# Side-chain substitutions in a minibinder against a bacterial cytoskeletal protein

The target, a polymer-forming cytoskeletal protein from bacteria: MAGRSNRGPSEGYRNMSTATTIIEGMVMEGKLDAGEAPVLIAGHFTGELNAVEVILDPTGVFNGQINARRVELSGNFNGKLITEELTVGSTAVIDGDLKSNALVIELGAEVSGTIGRKS

The starting design, a 70-residue minibinder: HSKIYRLPIKLESGDRLTIEIDSETLDKLAEKNEPLPIKLLLSDGDIAYVEVKQDKGRPSVVIRFEDAEQ

This is the structural model for those sequences.
Amino acid sequence: MAGRSNRGPSEGYRNMSTATTIIEGMVMEGKLDAGEAPVLIAGHFTGELNAVEVILDPTGVFNGQINARRVELSGNFNGKLITEELTVGSTAVIDGDLKSNALVIELGAEVSGTIGRKS
Amino acid sequence: HSKIYRLPIKLESGDRLTIEIDSETLDKLAEKNEPLPIKLLLSDGDIAYVEVKQDKGRPSVVIRFEDAEQ
Repeated sequence: MAGRSNRGPSEGYRNMSTATTIIEGMVMEGKLDAGEAPVLIAGHFTGELNAVEVILDPTGVFNGQINARRVELSGNFNGKLITEELTVGSTAVIDGDLKSNALVIELGAEVSGTIGRKS
Repeated sequence: HSKIYRLPIKLESGDRLTIEIDSETLDKLAEKNEPLPIKLLLSDGDIAYVEVKQDKGRPSVVIRFEDAEQ
């Protein structure tokens, strides 16, 4: 994906709706509002993430808060999560508060903290 | 001959539950169709449905919170 060539002369227009992938080895900190674009995290993210769909890869490390409609956690998650649907893969290590109306937790996952409903 | 899975869960309500199940029981669940979820009345008055499933050798715990039914 060559997403750089067409945006250079556009006067620095910053639209968060196109965020997609935080690759392994990348370290990011801040607030990301991805709009409806799915977000894949294979690297490190610290901060607040708002999206429709978030996937935390087995290699990913997330610290902070996720607000989404669907979340899949297979990596290291620390913080707070608010979503409608949550899937926790067998490789996940989670510490924090998970709020979701529906959860699927594969056996093998490590979950510390609390599980509750989305209000 | 069997592996035992243990998943302790702490709910926001203050309730705690531990799911413990061996691989033999999981195999039997995979053979049967439609196990009913267990309905739990939580300390804060919420309802949680909890079900243990196995899909293609991937055992999981399914939790769904429900609004009051009428």

The site ran from Lys99 to Arg117 of the target, so residues numbered 99 or above are the target's and lower numbers here are the binder's. Binder strand 5 formed backbone hydrogen bonds with Asn101, Leu103, Ile105 and Leu107, while strand 1 and the following loop bonded to the backbone of Ile115. Nonpolar side chains met along these strands, and Lys99, Glu106 and Arg117 formed salt bridges with the binder.

Every structure and binding outcome described here was computed, not measured. Each design was made from the current lead, initially the starting design, and ranked against it.

## K10Y

Binder Lys10, in strand 1, lay against target Thr114 and made a backbone hydrogen bond with Ile115. With tyrosine there, the design ranked about the same and was not kept. The backbone bond survived but the Thr114 contact did not, suggesting that this contact mattered little.

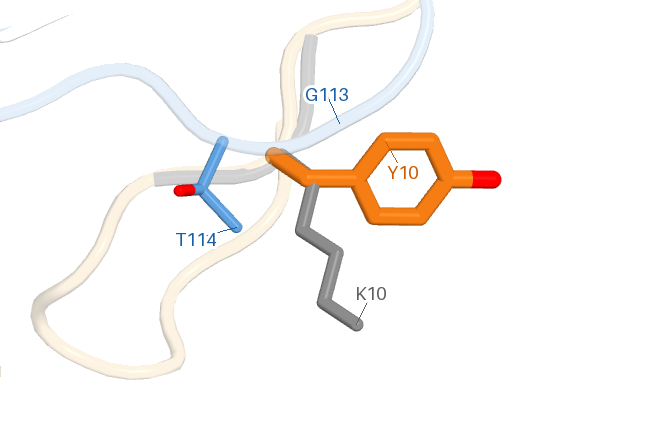
K10Y near target Gly113 and Thr114, with the old side chain gray, the new one orange and the target's residues blue. Only one of the repeated predictions is pictured each time, with dashes for its possible hydrogen bonds; only those that persist from model to model count as bonds in the text.

## E12Q

Binder Glu12, in a loop, formed a salt bridge with Lys99, touched Gly116 and bonded to the Ile115 backbone. Glutamine left the ranking essentially unchanged, and the lead stood. The neutral amide lost only the salt bridge, which therefore seemed dispensable.

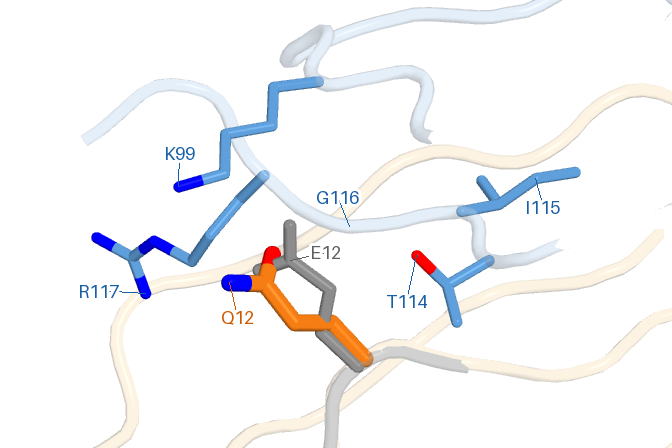
E12Q with target Lys99 and Thr114 through Arg117.

## L11F + F65W

Leu11 in binder strand 1 touched Ile115. Phe65 in strand 5 bonded to the Asn101 backbone and lay against Leu103, Ile115, Gly116 and Arg117. Enlarging both gave a design that ranked far higher and became the current lead.

Phe11 only grazed Thr114 and Ile115, while Trp65 hydrogen-bonded to the Ser100 backbone and touched Asn101, Gly116 and Arg117. Elsewhere, Leu7 reached Val111, Val61 reached Leu107 and Ile63 reached Ile115. The larger rings may have improved the overall nonpolar fit, although this design could not separate their contributions.

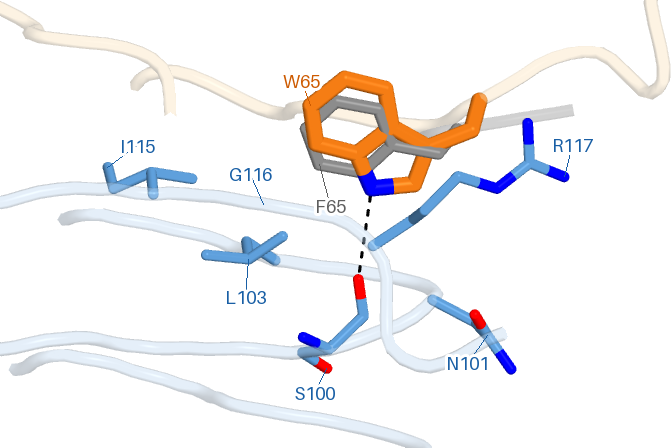
F65W among target Ser100, Asn101, Leu103 and Ile115 through Arg117.

## L7K + E12R

Binder Leu7, in strand 1, sat against Ile105, Leu107 and Val111, and Glu12 paired with Lys99. With both made positive, the design ranked far lower. No reliable binding arrangement was predicted. Lysine probably suited the nonpolar patch poorly, and arginine may have repelled Lys99.

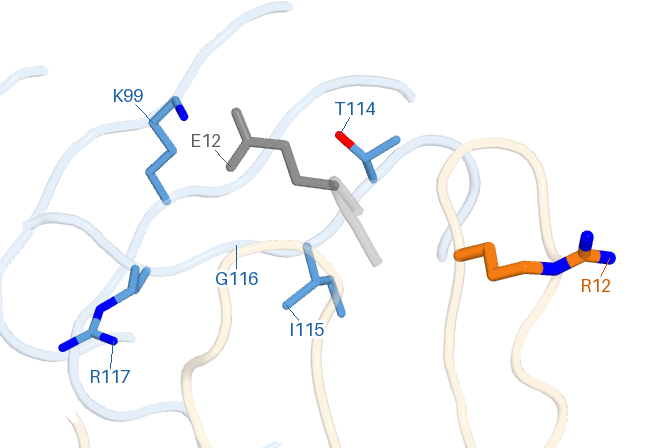
E12R superimposed on the lead's pose, near target Lys99 and Thr114 through Arg117.

## K10Y + R58H

Tyrosine again replaced Lys10 beside Thr114, while histidine replaced Arg58, the strand 5 salt-bridge partner of target Glu106. The pair ranked lower. Tyr10 lost Thr114 and His58 scarcely reached Glu106, although binder Leu26 gained contact with Leu107. Since K10Y alone had been neutral in the starting design, the lost salt bridge was the likelier cause.

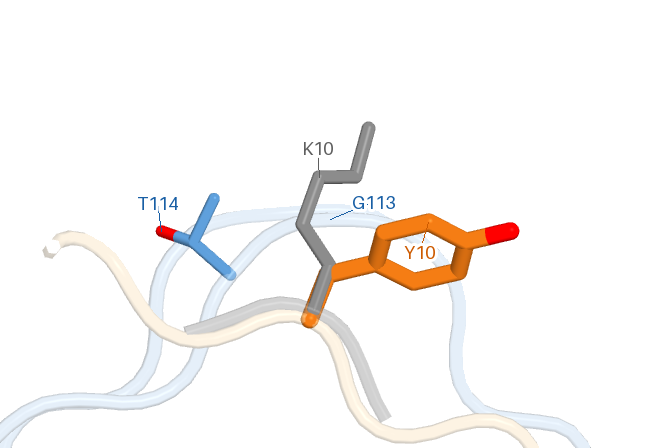
K10Y beside target Gly113 and Thr114.

## W65F

Binder Trp65, which bonded to Ser100 and touched Asn101, Gly116 and Arg117, reverted to phenylalanine while Phe11 stayed. This design ranked lower. Phe65 recovered its original contacts, but the Ser100 bond vanished and Ile63 lost Ile115. Tryptophan thus helped in this background, perhaps because its ring can donate a hydrogen bond.

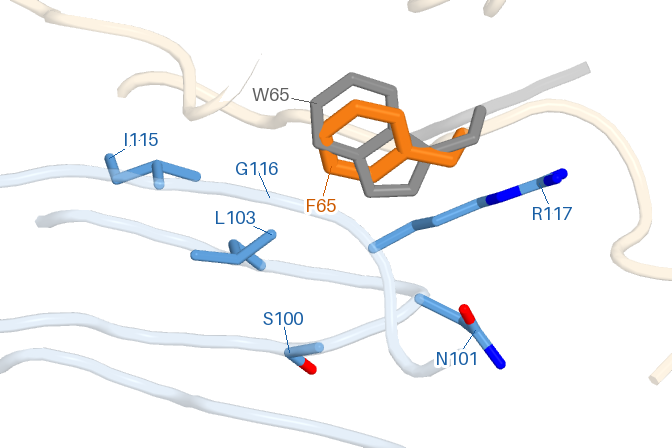
W65F with target Ser100, Asn101, Leu103 and Ile115 through Arg117.

## L26M

Leu26, in binder helix 1, only brushed target Leu107. Methionine there ranked lower. It made no persistent target contact, and so small a change at the interface did not readily explain the result.

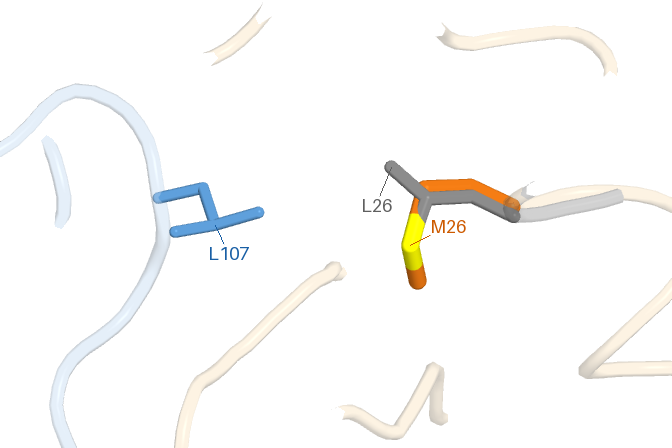
L26M near target Leu107.

## Y5H + V61L

Tyr5 in strand 1 and Val61 in strand 5 both touched target Leu107, and Val61 also bonded to the Ile105 backbone. The design carrying both substitutions ranked far lower. His5 still touched Leu107, whereas Leu61 kept only its backbone bond. Target Ile115 lost Ile63 and gained Ile9. Leucine favors strands less than valine does and may have disturbed the packing, but the more polar histidine could also have contributed.

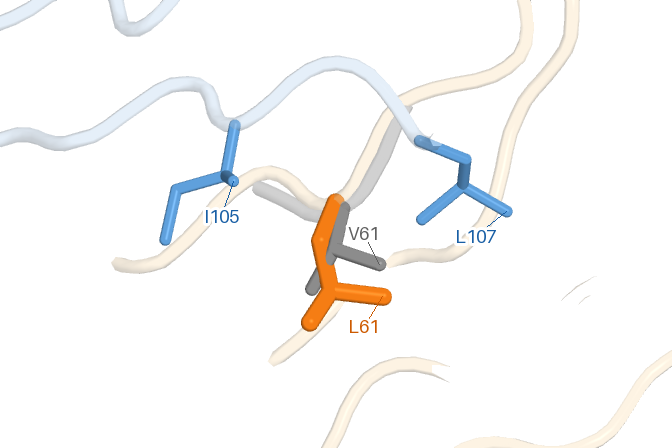
V61L beside target Ile105 and Leu107.

## L26F + S60N

Phenylalanine replaced Leu26 at the fringe of Leu107, and asparagine replaced Ser60, which rested against Glu106 from strand 5. The result ranked far lower. Phe26 had no lasting target contact, and Asn60 touched Val104 instead of Glu106. Crowding around the helix or asparagine's weak preference for strands may have been responsible.

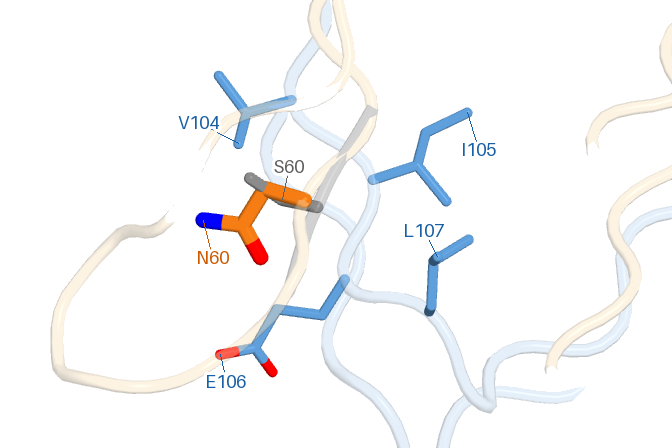
S60N alongside target Val104 through Leu107.

## L40R

Leu40, in binder strand 3, had no consistent contact with the target. With arginine in its place, the design ranked higher and became the current lead. Arg40 had no such contact either, so the interface did not explain the gain. An effect on the binder's own fold or surface charge was possible.

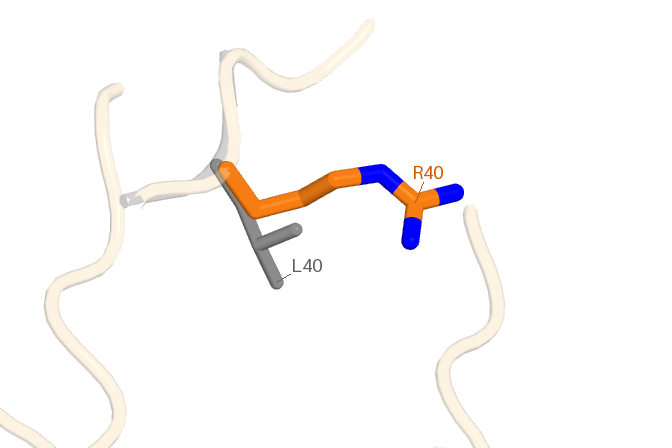
L40R, with no target residue near enough to be drawn.

## W65F

With Arg40 now present, phenylalanine again replaced Trp65, which still bonded to Ser100 and touched Asn101, Gly116 and Arg117. The design ranked level with the lead, which kept tryptophan. Phe65 touched only Gly116 and Arg117, but binder Asp46 settled against Arg117 and Asp67 gained a salt bridge to it. These additions may have offset the lost hydrogen bond.

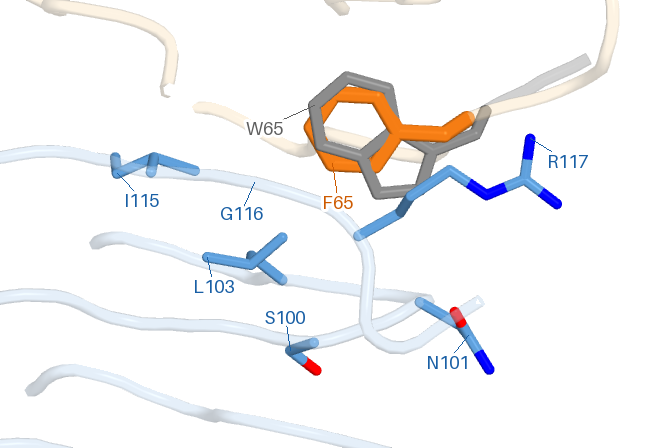
W65F amid target Ser100, Asn101, Leu103 and Ile115 through Arg117.

## P59K + I63K

Two strand 5 residues became lysine: Pro59, which lay against Leu107, and Ile63, which touched Leu103 and Ile115. This design ranked far lower. Both lysines kept the backbone bonds and the respective contacts with Leu107 and Leu103, and Leu26 gained Leu107, but position 63 lost Ile115. The likely cost was placing charges against nonpolar side chains, which cannot make up for displaced water.

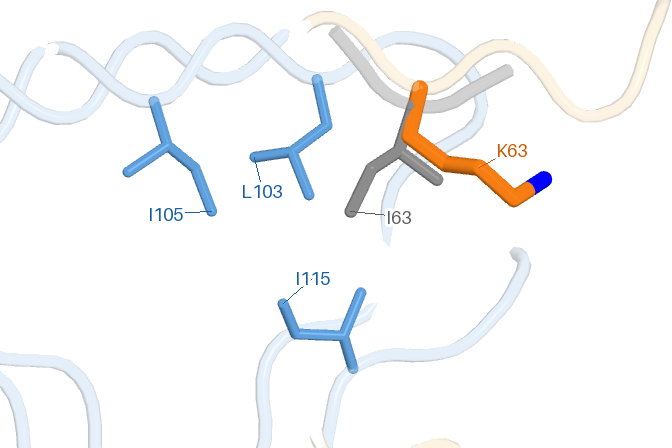
I63K among target Leu103, Ile105 and Ile115.

## K10R + V61L

Arginine replaced Lys10 next to Thr114, and leucine replaced Val61 next to Leu107. The combination ranked lower. Both backbone bonds persisted, but both side-chain contacts disappeared, as did that between Ile63 and Ile115. The two designs containing Leu61 thus shared packing losses, suggesting that valine fitted better, although V61L was never tested alone.

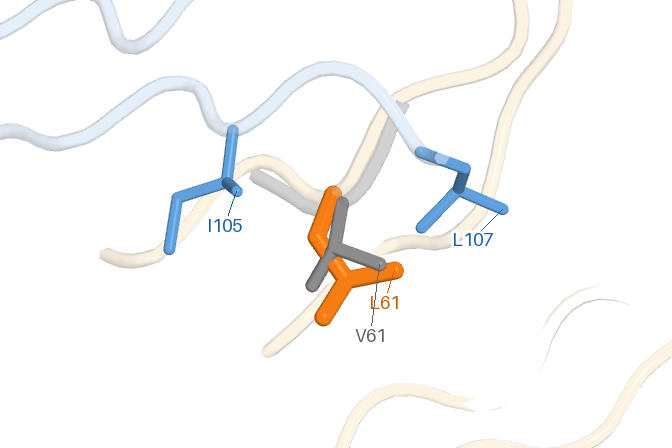
V61L with target Ile105 and Leu107.

## D46L + S60R

Asp46, in binder strand 4, formed a salt bridge with Arg117, and Ser60 touched Glu106. Substituting leucine and arginine produced a design that ranked higher and took over as the current lead.

Leu46 lay against Arg117, which now paired with Asp67, and Arg60 lay against Val104. Trp65 gained Leu103 and Ile115, while Ile63 lost Ile115. Target Arg117 may have benefited from having both a nonpolar neighbor for its long side chain and a partner for its charge. Neither substitution could be credited alone, and Asn60 had also reached Val104 in a design that ranked far lower.

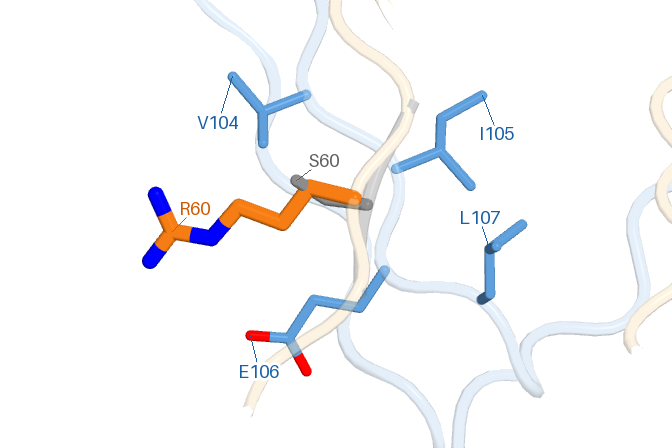
S60R alongside target Val104 through Leu107.

## P59E

Binder Pro59 touched Leu107 and hydrogen-bonded to its backbone. Glutamate at this position ranked lower. Both interactions remained, so the contacts offered no explanation. Proline's rigid, nonpolar ring may have suited Leu107 better than a flexible, charged chain, in keeping with the earlier design containing Lys59.

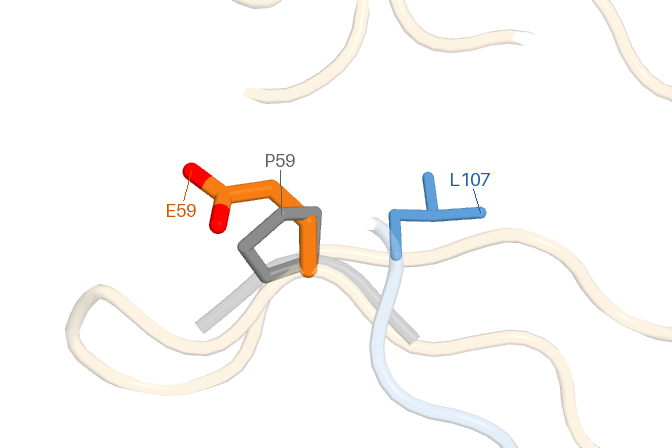
P59E beside target Leu107.

## F11H + L46F

Histidine replaced Phe11, which lightly touched Thr114 and Ile115, and phenylalanine replaced Leu46 against Arg117. The design ranked far lower. His11 stayed marginal to the interface and Phe46 still touched Arg117, but the Lys10 contact with Thr114 and the Asp67 salt bridge were lost. Binder Ile9 gained Val111 and Ile115, and Leu17 gained Ile115. Histidine may have unsettled the binder's internal packing, or the bulkier Phe46 may have displaced Arg117.

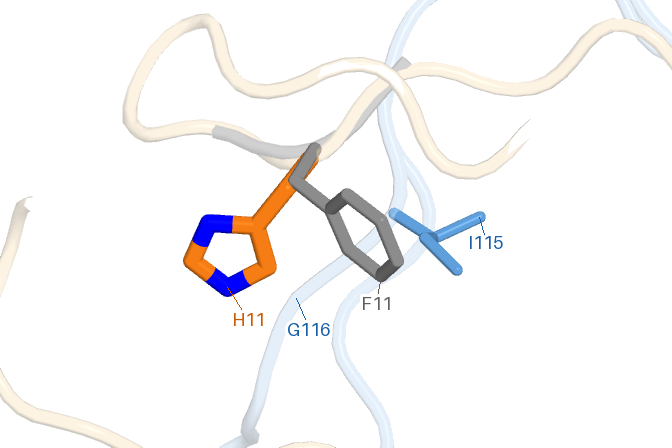
F11H near target Ile115 and Gly116.

## L7E + R60I

Leu7, against Ile105, Leu107 and Val111, became glutamate, while Arg60, against Val104, became isoleucine. This pair ranked far lower, and the binder could not be placed on the target with confidence. Charges of both signs at position 7 had now accompanied this outcome, pointing to a need for a nonpolar residue, though each came with a second substitution.

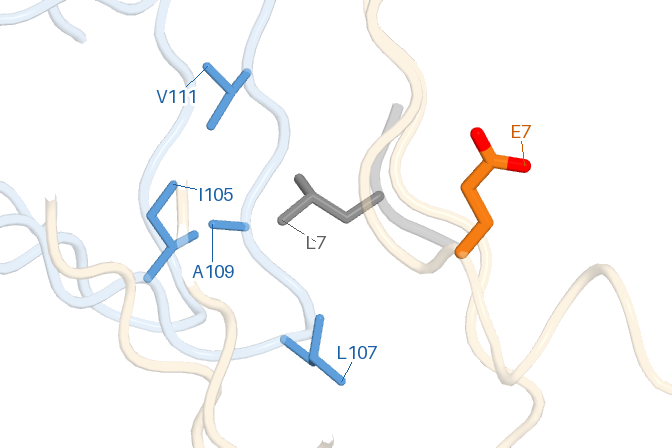
L7E superimposed on the lead's pose, near target Ile105, Leu107, Ala109 and Val111.

## L41D + W65F

Leu41 in binder strand 3 had no regular target contact, whereas Trp65 bonded to Ser100 and touched Asn101, Leu103 and Ile115 through Arg117. With aspartate and phenylalanine there, the design ranked about the same and was not carried forward. Asp41 stayed off the interface, and Phe65 touched only Gly116 and Arg117. Either tryptophan's extra contacts added little here, or Asp41 compensated indirectly.

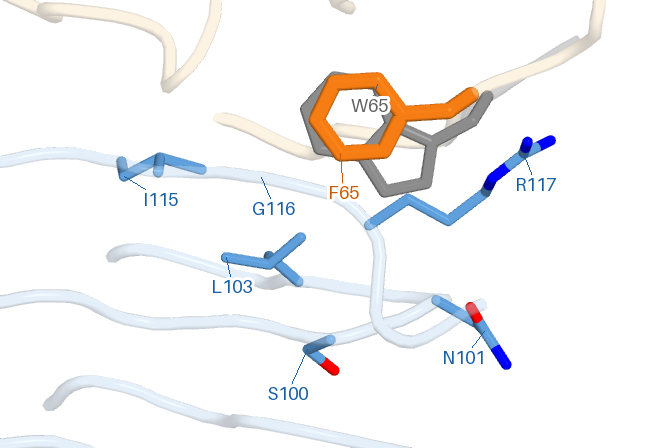
W65F near target Ser100, Asn101, Leu103 and Ile115 through Arg117.

## L11F + L40R + D46L + S60R + F65W

The best design carried these five substitutions and ranked far higher than the start, with a confidently predicted interface.

Its sequence: HSKIYRLPIKFESGDRLTIEIDSETLDKLAEKNEPLPIKRLLSDGLIAYVEVKQDKGRPRVVIRWEDAEQ

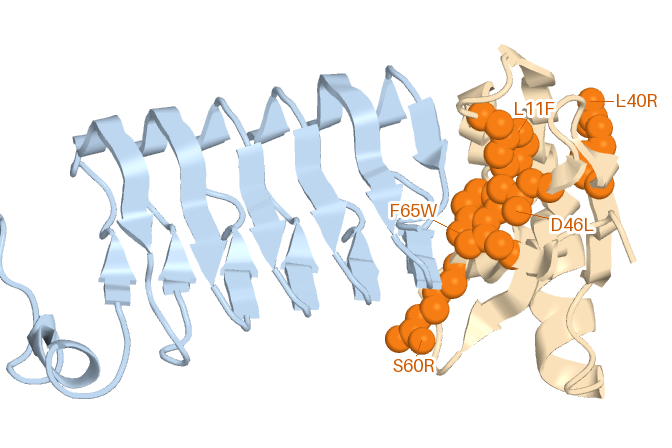
The final complex, with the target pale blue, the binder pale orange and the side chains that differ from the start as orange spheres.

## What this target wants from a binder

The predictions favored backbone pairing through binder positions 59, 61 and 63 on one side and 10 and 12 on the other, supported by nonpolar packing. Tyr5, Leu7, Pro59 and Val61 gathered around target Leu107, while Val62 met Val104 and Ile63 met Leu103. Position 65 suited an aromatic ring beside Gly116 and Arg117, with tryptophan matching or outranking phenylalanine depending on the background.

Around this core, the favored design paired Arg58 with Glu106, laid Arg60 against Val104 and flanked Arg117 with Leu46 and Asp67. It also carried Phe11 and Arg40, which had little or no target contact. The salt bridge to Lys99 appeared optional.

The predictions disfavored designs with charges at positions 7, 59 or 63, leucine at 61, histidine at 5, 11 or 58, or methionine or phenylalanine at 26. Of these, only P59E and L26M were tested alone, so the other cautions are inferences from paired substitutions.